Researcher: A phenylalanine stands out from a helix near the target's C-terminus, and our 63-residue minibinder gathers aromatic side chains around it. The target is riboflavin synthase from a Chloroflexota bacterium.

Target sequence: MFTGIVETIGIVTEMDGNSLSIMAEKFSKRLFIGGSVSVKGACLTITAIENKNFTVDVVDETRRKTNLGDLKISSNVNLELPVPVTGSFDGHIVQGHIDNTVKVESILKESDSEIIKFKTDHFNGKYLIKKGFVAVDGVSLTIVDCGQDWFSIALIPHTSKHTTLGQLQVGDTTNLELDLFAKYAEKFSTS

Starting binder: DDDDDDEKVEAFARFLLRFSPKHLDKIRRYFRSFLENNDDDDENSQTVKKFFRKMLRVFKKLQ

Structure prediction before any mutation:
Amino acid sequence: MFTGIVETIGIVTEMDGNSLSIMAEKFSKRLFIGGSVSVKGACLTITAIENKNFTVDVVDETRRKTNLGDLKISSNVNLELPVPVTGSFDGHIVQGHIDNTVKVESILKESDSEIIKFKTDHFNGKYLIKKGFVAVDGVSLTIVDCGQDWFSIALIPHTSKHTTLGQLQVGDTTNLELDLFAKYAEKFSTS
Amino acid sequence: DDDDDDEKVEAFARFLLRFSPKHLDKIRRYFRSFLENNDDDDENSQTVKKFFRKMLRVFKKLQ
């Protein structure tokens, strides 16, 4: 389980076939082969560790369904290690299972924050709840407003500085994970 | 069938009960806060409120 509180930004150092290598200096002693890591919100398994780098395999389905298929050497990626069962979390419950990608439709400055609007598929609208949660590229965010095929968030300075979300531009594609509780609420209302 | 939905809610509640007491307390507080502070009447908000009320009731029953 993850929280959507990004711990550090990693840098892609190598790509070969399905293998993806990422430099994450802050993680070096906490990593182990067979451990999980969230990479832009996708839960992946560590297959190798070498110095400050770790390697994951990203299967073809994941590359097609997420923005991990768009990564290049030197790309920045949001990273989070799993939360211990006995620990606490500040964000929300994030599985690291990307539902789909969404595009940045607009970015509007509002005081110290930016309001980022994302365009999404109409089928996601039933899972979008005002004041509810989403995870975008692995970052836990509260929905400010939403419609059937869009939602907006407020990007505060802390999140902008400590995640790749501060680098977003209109037209960029991001990974979306819908809130686990919203999925279960919808599932039970239609059964 | 409402009985099938109750069984699914209870199964999910049992999954959540495997979390630490600190995580469970945060989840319960989130449910209560959403119910108290979300005054939107749209269909999605009402669906989530109904589900959260049911989850809180099931948590009390199982503990």

Modeller: That is the target's F181, ringed by the binder's F12, L16, I27, Y30, F31 and F52, which are spread over all three of its helices. Every structure and binding effect we discuss is inferred by computation, not observed.

Researcher: Is this binder improved by D5F?

Modeller: It appears not; predicted binding hardly changes. D5, in the binder's N-terminal loop, only grazes the target's F188 and S191. Phenylalanine packs against F188, but the binder's V9 loses F188 and its L16 loses F181, so the changes may cancel. The starting design remains the running best.

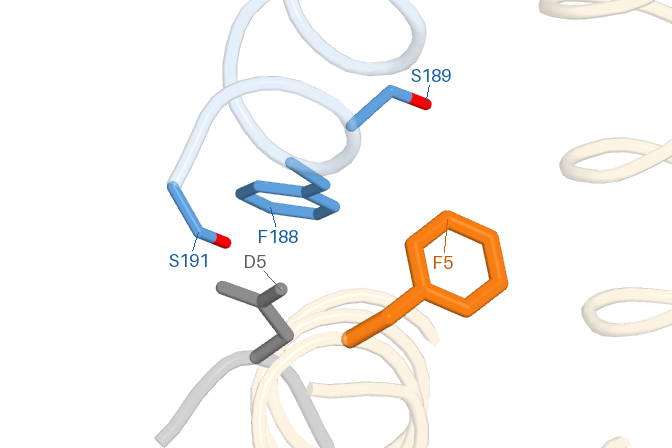
D5F near the target's F188, S189 and S191, with the old side chain gray, the new one orange and target residues blue. In every panel, a dashed line is a polar contact in that particular model; only those that persist from model to model count as bonds in the text.

Researcher: Is a design with S20A and K26E expected to keep, gain or lose binding?

Modeller: Likely to keep it. Alanine gives up the contact that S20, in a binder loop, has with the target's T86. In helix 2, K26 hydrogen-bonds to the backbone of the target's F89 and D90; glutamate keeps the F89 bond and trades D90 for S88. This loop seems able to accommodate either charge. Neither substitution is kept.

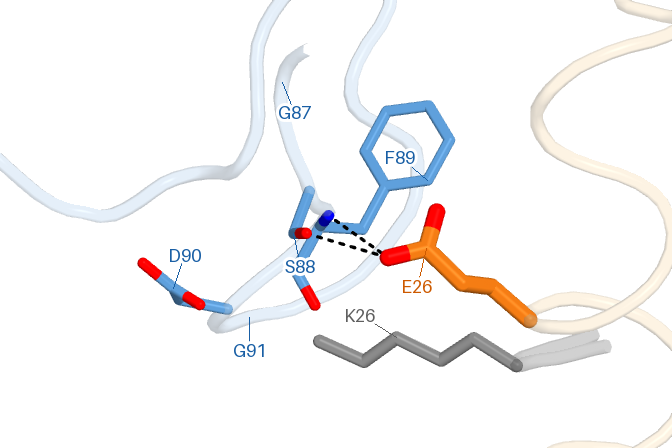
K26E beside the target's S88, F89 and D90.

Researcher: Should D4F, F15W and T47K go into affinity maturation?

Modeller: Yes; together they are predicted to boost binding greatly, and this becomes the running best. In the N-terminal loop, D4 has no steady contact, whereas phenylalanine lies against the target's A185, F188 and S189. Nearby, the backbone of the binder's D2 and D3 now bonds to the target's T190. In helix 1, the larger W15 keeps the target's M1 and adds L180. In helix 3, K47 still touches the target's A185 and forms a salt bridge with E186. More buried hydrophobic surface and a matched charge plausibly help, but the credit cannot be divided.

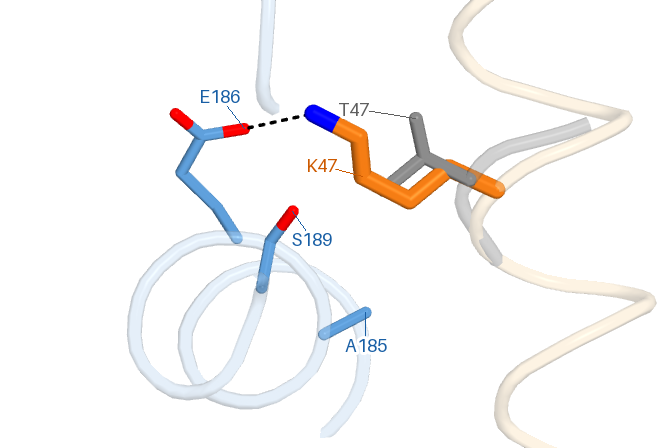
T47K with the target's A185, E186 and S189.

Researcher: What is the expected effect of I27L, F31L and F51M?

Modeller: They are expected to diminish binding sharply against the running best. In helix 2, position 27 moves from the target's I93 to F181, while L31 loses the contact F31 has with F181. In helix 3, M51 keeps the target's Y184, A185 and F188 and adds F181. Replacing two broad rings may leave this hydrophobic patch less well filled, though no substitution is isolated. All are dropped.

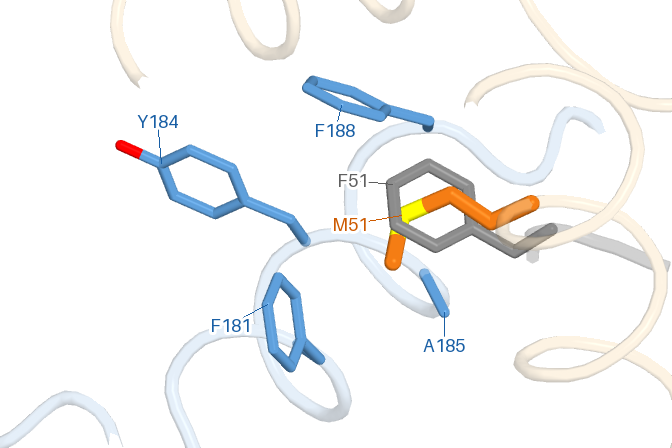
F51M among the target's F181, Y184, A185 and F188.

Researcher: What would you expect from Y30M with F34L?

Modeller: Much weaker binding, probably, so neither is kept. Both are in helix 2. M30 touches the target's F133 and F181 as tyrosine does, but without a ring to set against theirs. L34 shifts from the target's I129 to K131. The binder's N37 and N38 lose their hydrogen bonds to the target's K131 and K130, and its K26 loses a salt bridge to D90. The end of the helix may be seated less well.

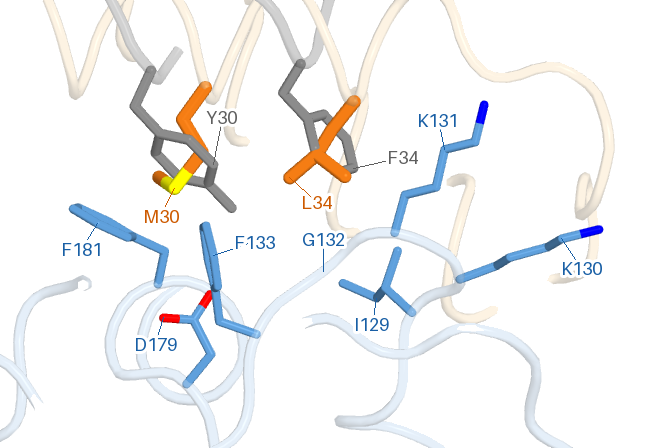
Y30M and F34L facing the target's I129, K131, F133 and F181.

Researcher: Is the running best improved by D2S, I27S and N44Y?

Modeller: It appears not; predicted binding worsens greatly, and the design is set aside. No reliable bound arrangement emerges, so I can describe only the old contacts. D2 bonds to the target's T190 through its backbone, and I27 rests on I93. N44, in helix 3, hydrogen-bonds to the backbone of the target's G125 and L128. Serine may be too polar for position 27, or tyrosine too bulky for 44, but both are conjecture.

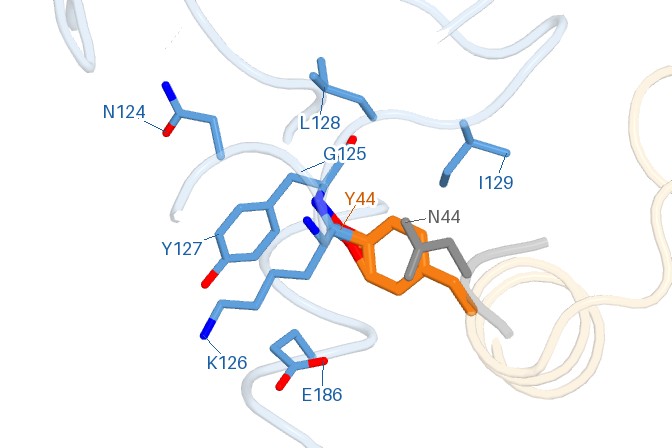
N44Y near the target's G125, K126, L128 and I129.

Researcher: Would F4L with I27V keep, gain or lose binding?

Modeller: Likely to lose binding, so the running best stands. F4 spans the target's A185, F188 and S189, while leucine reaches only F188. V27 leaves the target's I93 for F181. Both side chains stay hydrophobic but shrink, which suggests that size matters at one position or both.

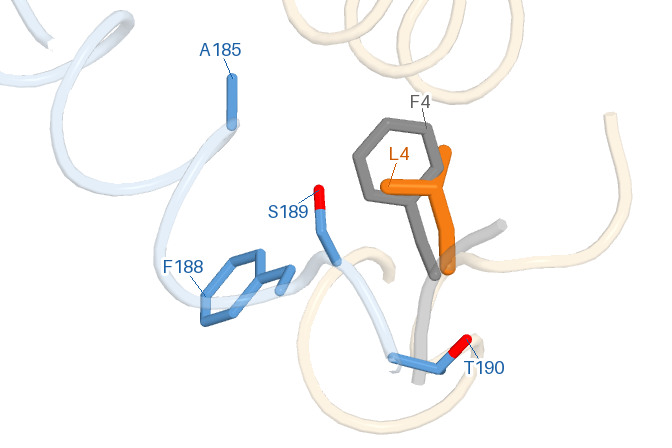
F4L beside the target's A185, F188 and S189.

Researcher: Should L35I and S45T go into affinity maturation?

Modeller: Yes; the model shows a large boost, and both join the running best. The contacts do not explain it. Position 35, in helix 2, has no steady target contact before or after, and position 45, in helix 3, only brushes the target's I129 either way. The binder's H23 and N44 even lose hydrogen bonds to the backbone of the target's G87 and L128. The beta-branched side chains might alter how the binder's own helices pack.

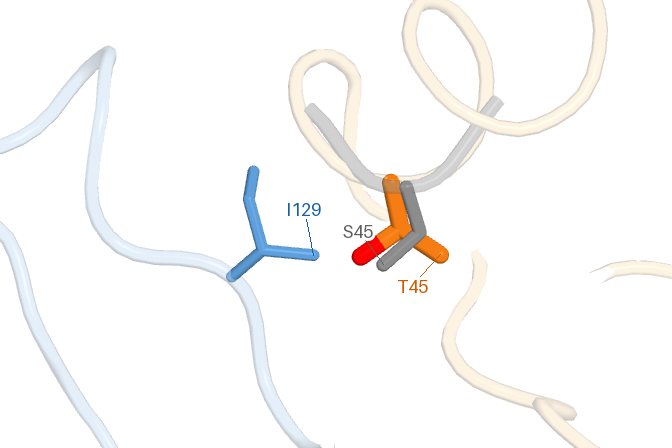
S45T near the target's I129.

Researcher: Briefly, what should F34I do to binding?

Modeller: It is expected to have little effect, and is not kept. I34 moves from the target's I129 to K131, and the binder's N38 and N44 lose their bonds to the backbone of K130 and G125. Perhaps in compensation, the binder's Y30 bonds to the backbone of the target's F133, and I27 reaches F181. So position 34 need not be aromatic, and losing that ring may not explain the decline with Y30M and F34L.

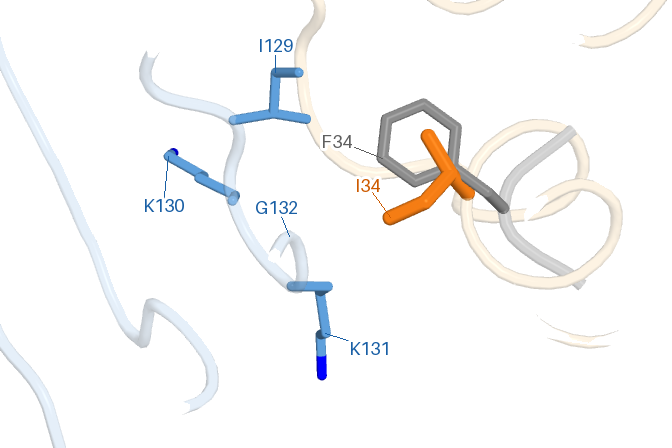
F34I beside the target's I129 and K131.

Researcher: What would you expect if F12K and N44H were applied?

Modeller: Expect far weaker binding, most likely; both are discarded. F12, in helix 1, nestles among the target's L180, F181, Y184 and F188. Lysine hydrogen-bonds to Y184 and still touches F188, but loses L180 and F181, and a charge probably suits this oily pocket poorly. H44 keeps the target's K126 but loses I129 and the bond to G125, so it may share the blame.

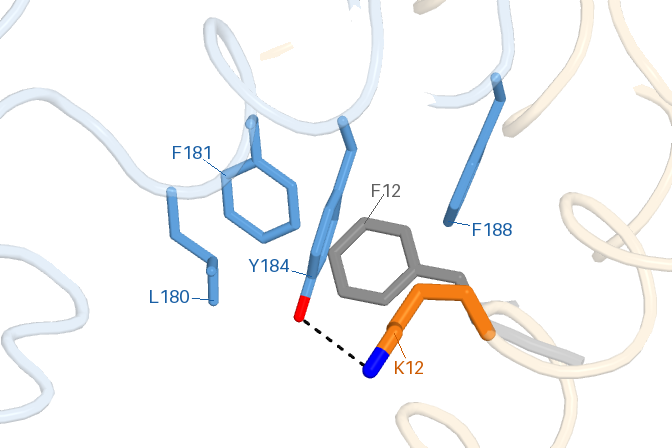
F12K among the target's L180, F181, Y184 and F188.

Researcher: Is the binder improved by D5Q, K8V and H23L?

Modeller: It appears not; modelled binding is much worse, and none is kept. D5 now has a backbone-to-backbone bond with the target's F188, which Q5 loses, merely skimming T190 and S191. The binder's D2 also lets go of T190. V8, in helix 1, still touches the target's F188, and L23, in helix 2, still touches F89. The N-terminal loop may loosen, and leucine offers the target no hydrogen bond, but the contacts hardly account for so large a drop.

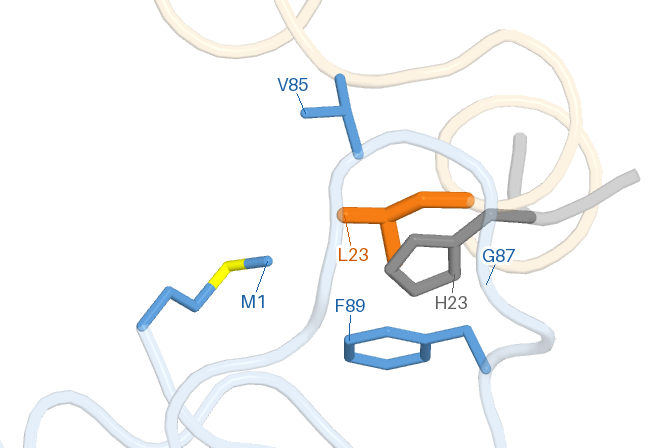
H23L near the target's V85, G87 and F89.

Researcher: Is the D3N design expected to keep, gain or lose binding?

Modeller: Likely to keep it, and the running best stays. Both residues bond to the target's T190 through their own backbone, so side-chain charge probably matters little. The binder's D2 loses its T190 bond at no evident cost.

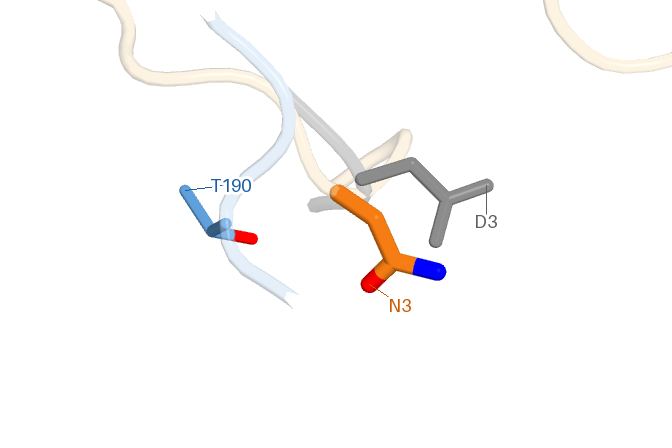
D3N with the target's T190.

Researcher: Should N44E and K47H go into affinity maturation?

Modeller: No; they are predicted to undermine binding. E44 still lies against the target's K126 and I129 but loses the bond to the G125 backbone; unlike asparagine, glutamate's side chain cannot normally donate a hydrogen bond. H47 bonds to the target's S189 and the A185 backbone but gives up the E186 salt bridge. A mostly neutral histidine may be a poor replacement for lysine, though either substitution could be responsible.

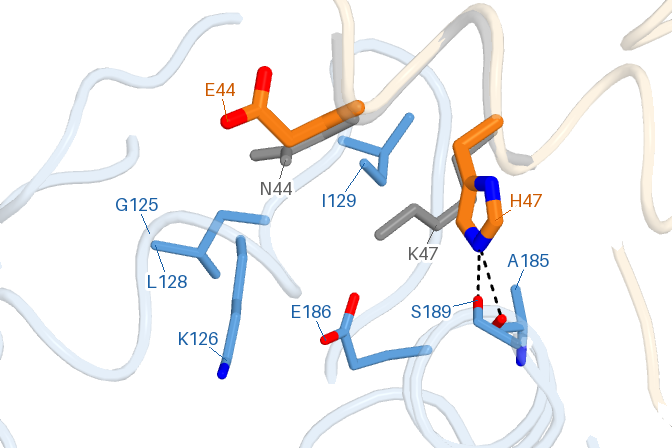
N44E and K47H near the target's G125, K126, A185 and E186.

Researcher: What is the expected effect of H23S?

Modeller: It is expected to enhance binding, and becomes part of the running best. At this stage H23 only packs against the target's F89. Serine keeps that contact and hydrogen-bonds to the backbone of G87 and F89. As the only substitution, it earns the credit. A small hydroxyl probably fits this loop better than histidine's ring, and supplies bonds that leucine cannot.

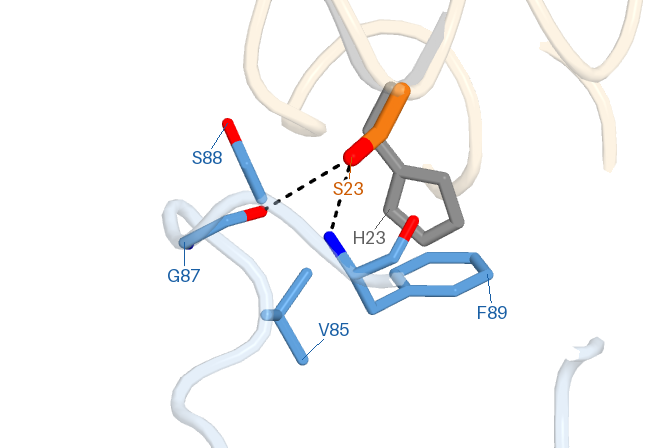
H23S beside the target's G87, S88 and F89.

Researcher: What would you expect from D3A, K22Y and N37S?

Modeller: Much weaker binding, probably, so all are left behind. A3 keeps the backbone bonds to the target's T190. In helix 2, K22 scarcely meets the target's S88, whereas tyrosine packs against T3, H92 and I93 and bonds to the backbone of D90 and H92. However, the binder's W15 loses the target's I93, and its F19 loses M1 and V85, so tyrosine may displace useful packing. S37 also loses the bond to the target's K131. New contacts need not mean a better prediction.

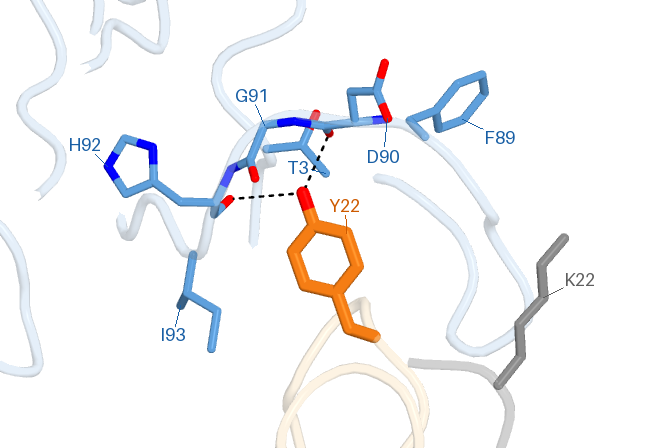
K22Y near the target's T3, D90, H92 and I93, with the old binder laid onto the new pose.

Researcher: Is the running best improved by F31M?

Modeller: It appears not; computed binding stays about the same, so F31 remains. Methionine still packs against the target's F181, and the binder's I27 now joins it there. A long, flexible hydrophobic chain seems able to hold a contact that leucine lost in its own design.

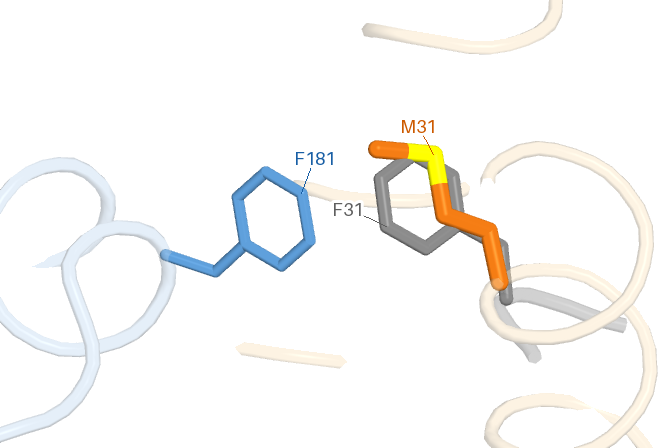
F31M against the target's F181.

Researcher: Which design is best overall, and what does this target want?

Modeller: The best carries D4F, F15W, L35I, S45T, T47K and H23S. Its modelled interface is confident, and it is predicted to bind far better than the start.

Final binder: DDDFDDEKVEAFARWLLRFSPKSLDKIRRYFRSFIENNDDDDENTQKVKKFFRKMLRVFKKLQ

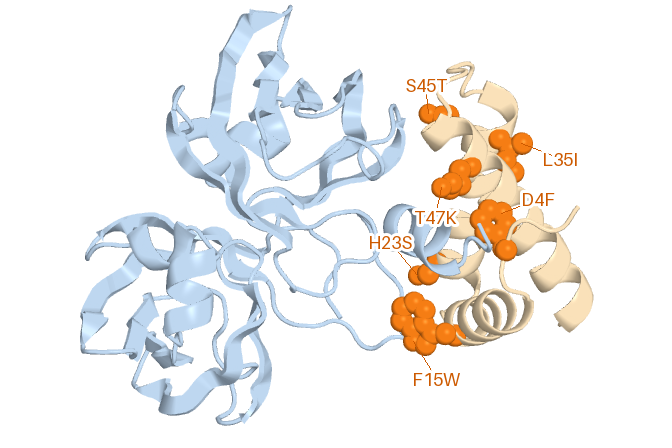
The final complex, with the target pale blue, the binder pale orange and side chains that differ from the start as orange spheres.

Modeller: The predictions favor large hydrophobic side chains over the target's L180, F181, Y184, A185 and F188, supplied by the binder's F4, F12, W15, Y30, F31, F51 and F52. Methionine is tolerated at 31, and isoleucine at 34. Around that patch they favor well-placed polar groups: the binder's S23 at the target's G87 and F89, N44 at G125, K47 opposite E186, and the N-terminal backbone along F188 and T190. I35 and T45 are favored as a pair, for unclear reasons.

They disfavor designs with a charge at binder position 12, a smaller residue at 4, tyrosine at 22, or a replacement for I27, Y30, F51 or N44. Those warnings all come from combined substitutions, so each is a caution about a position and does not establish a cause.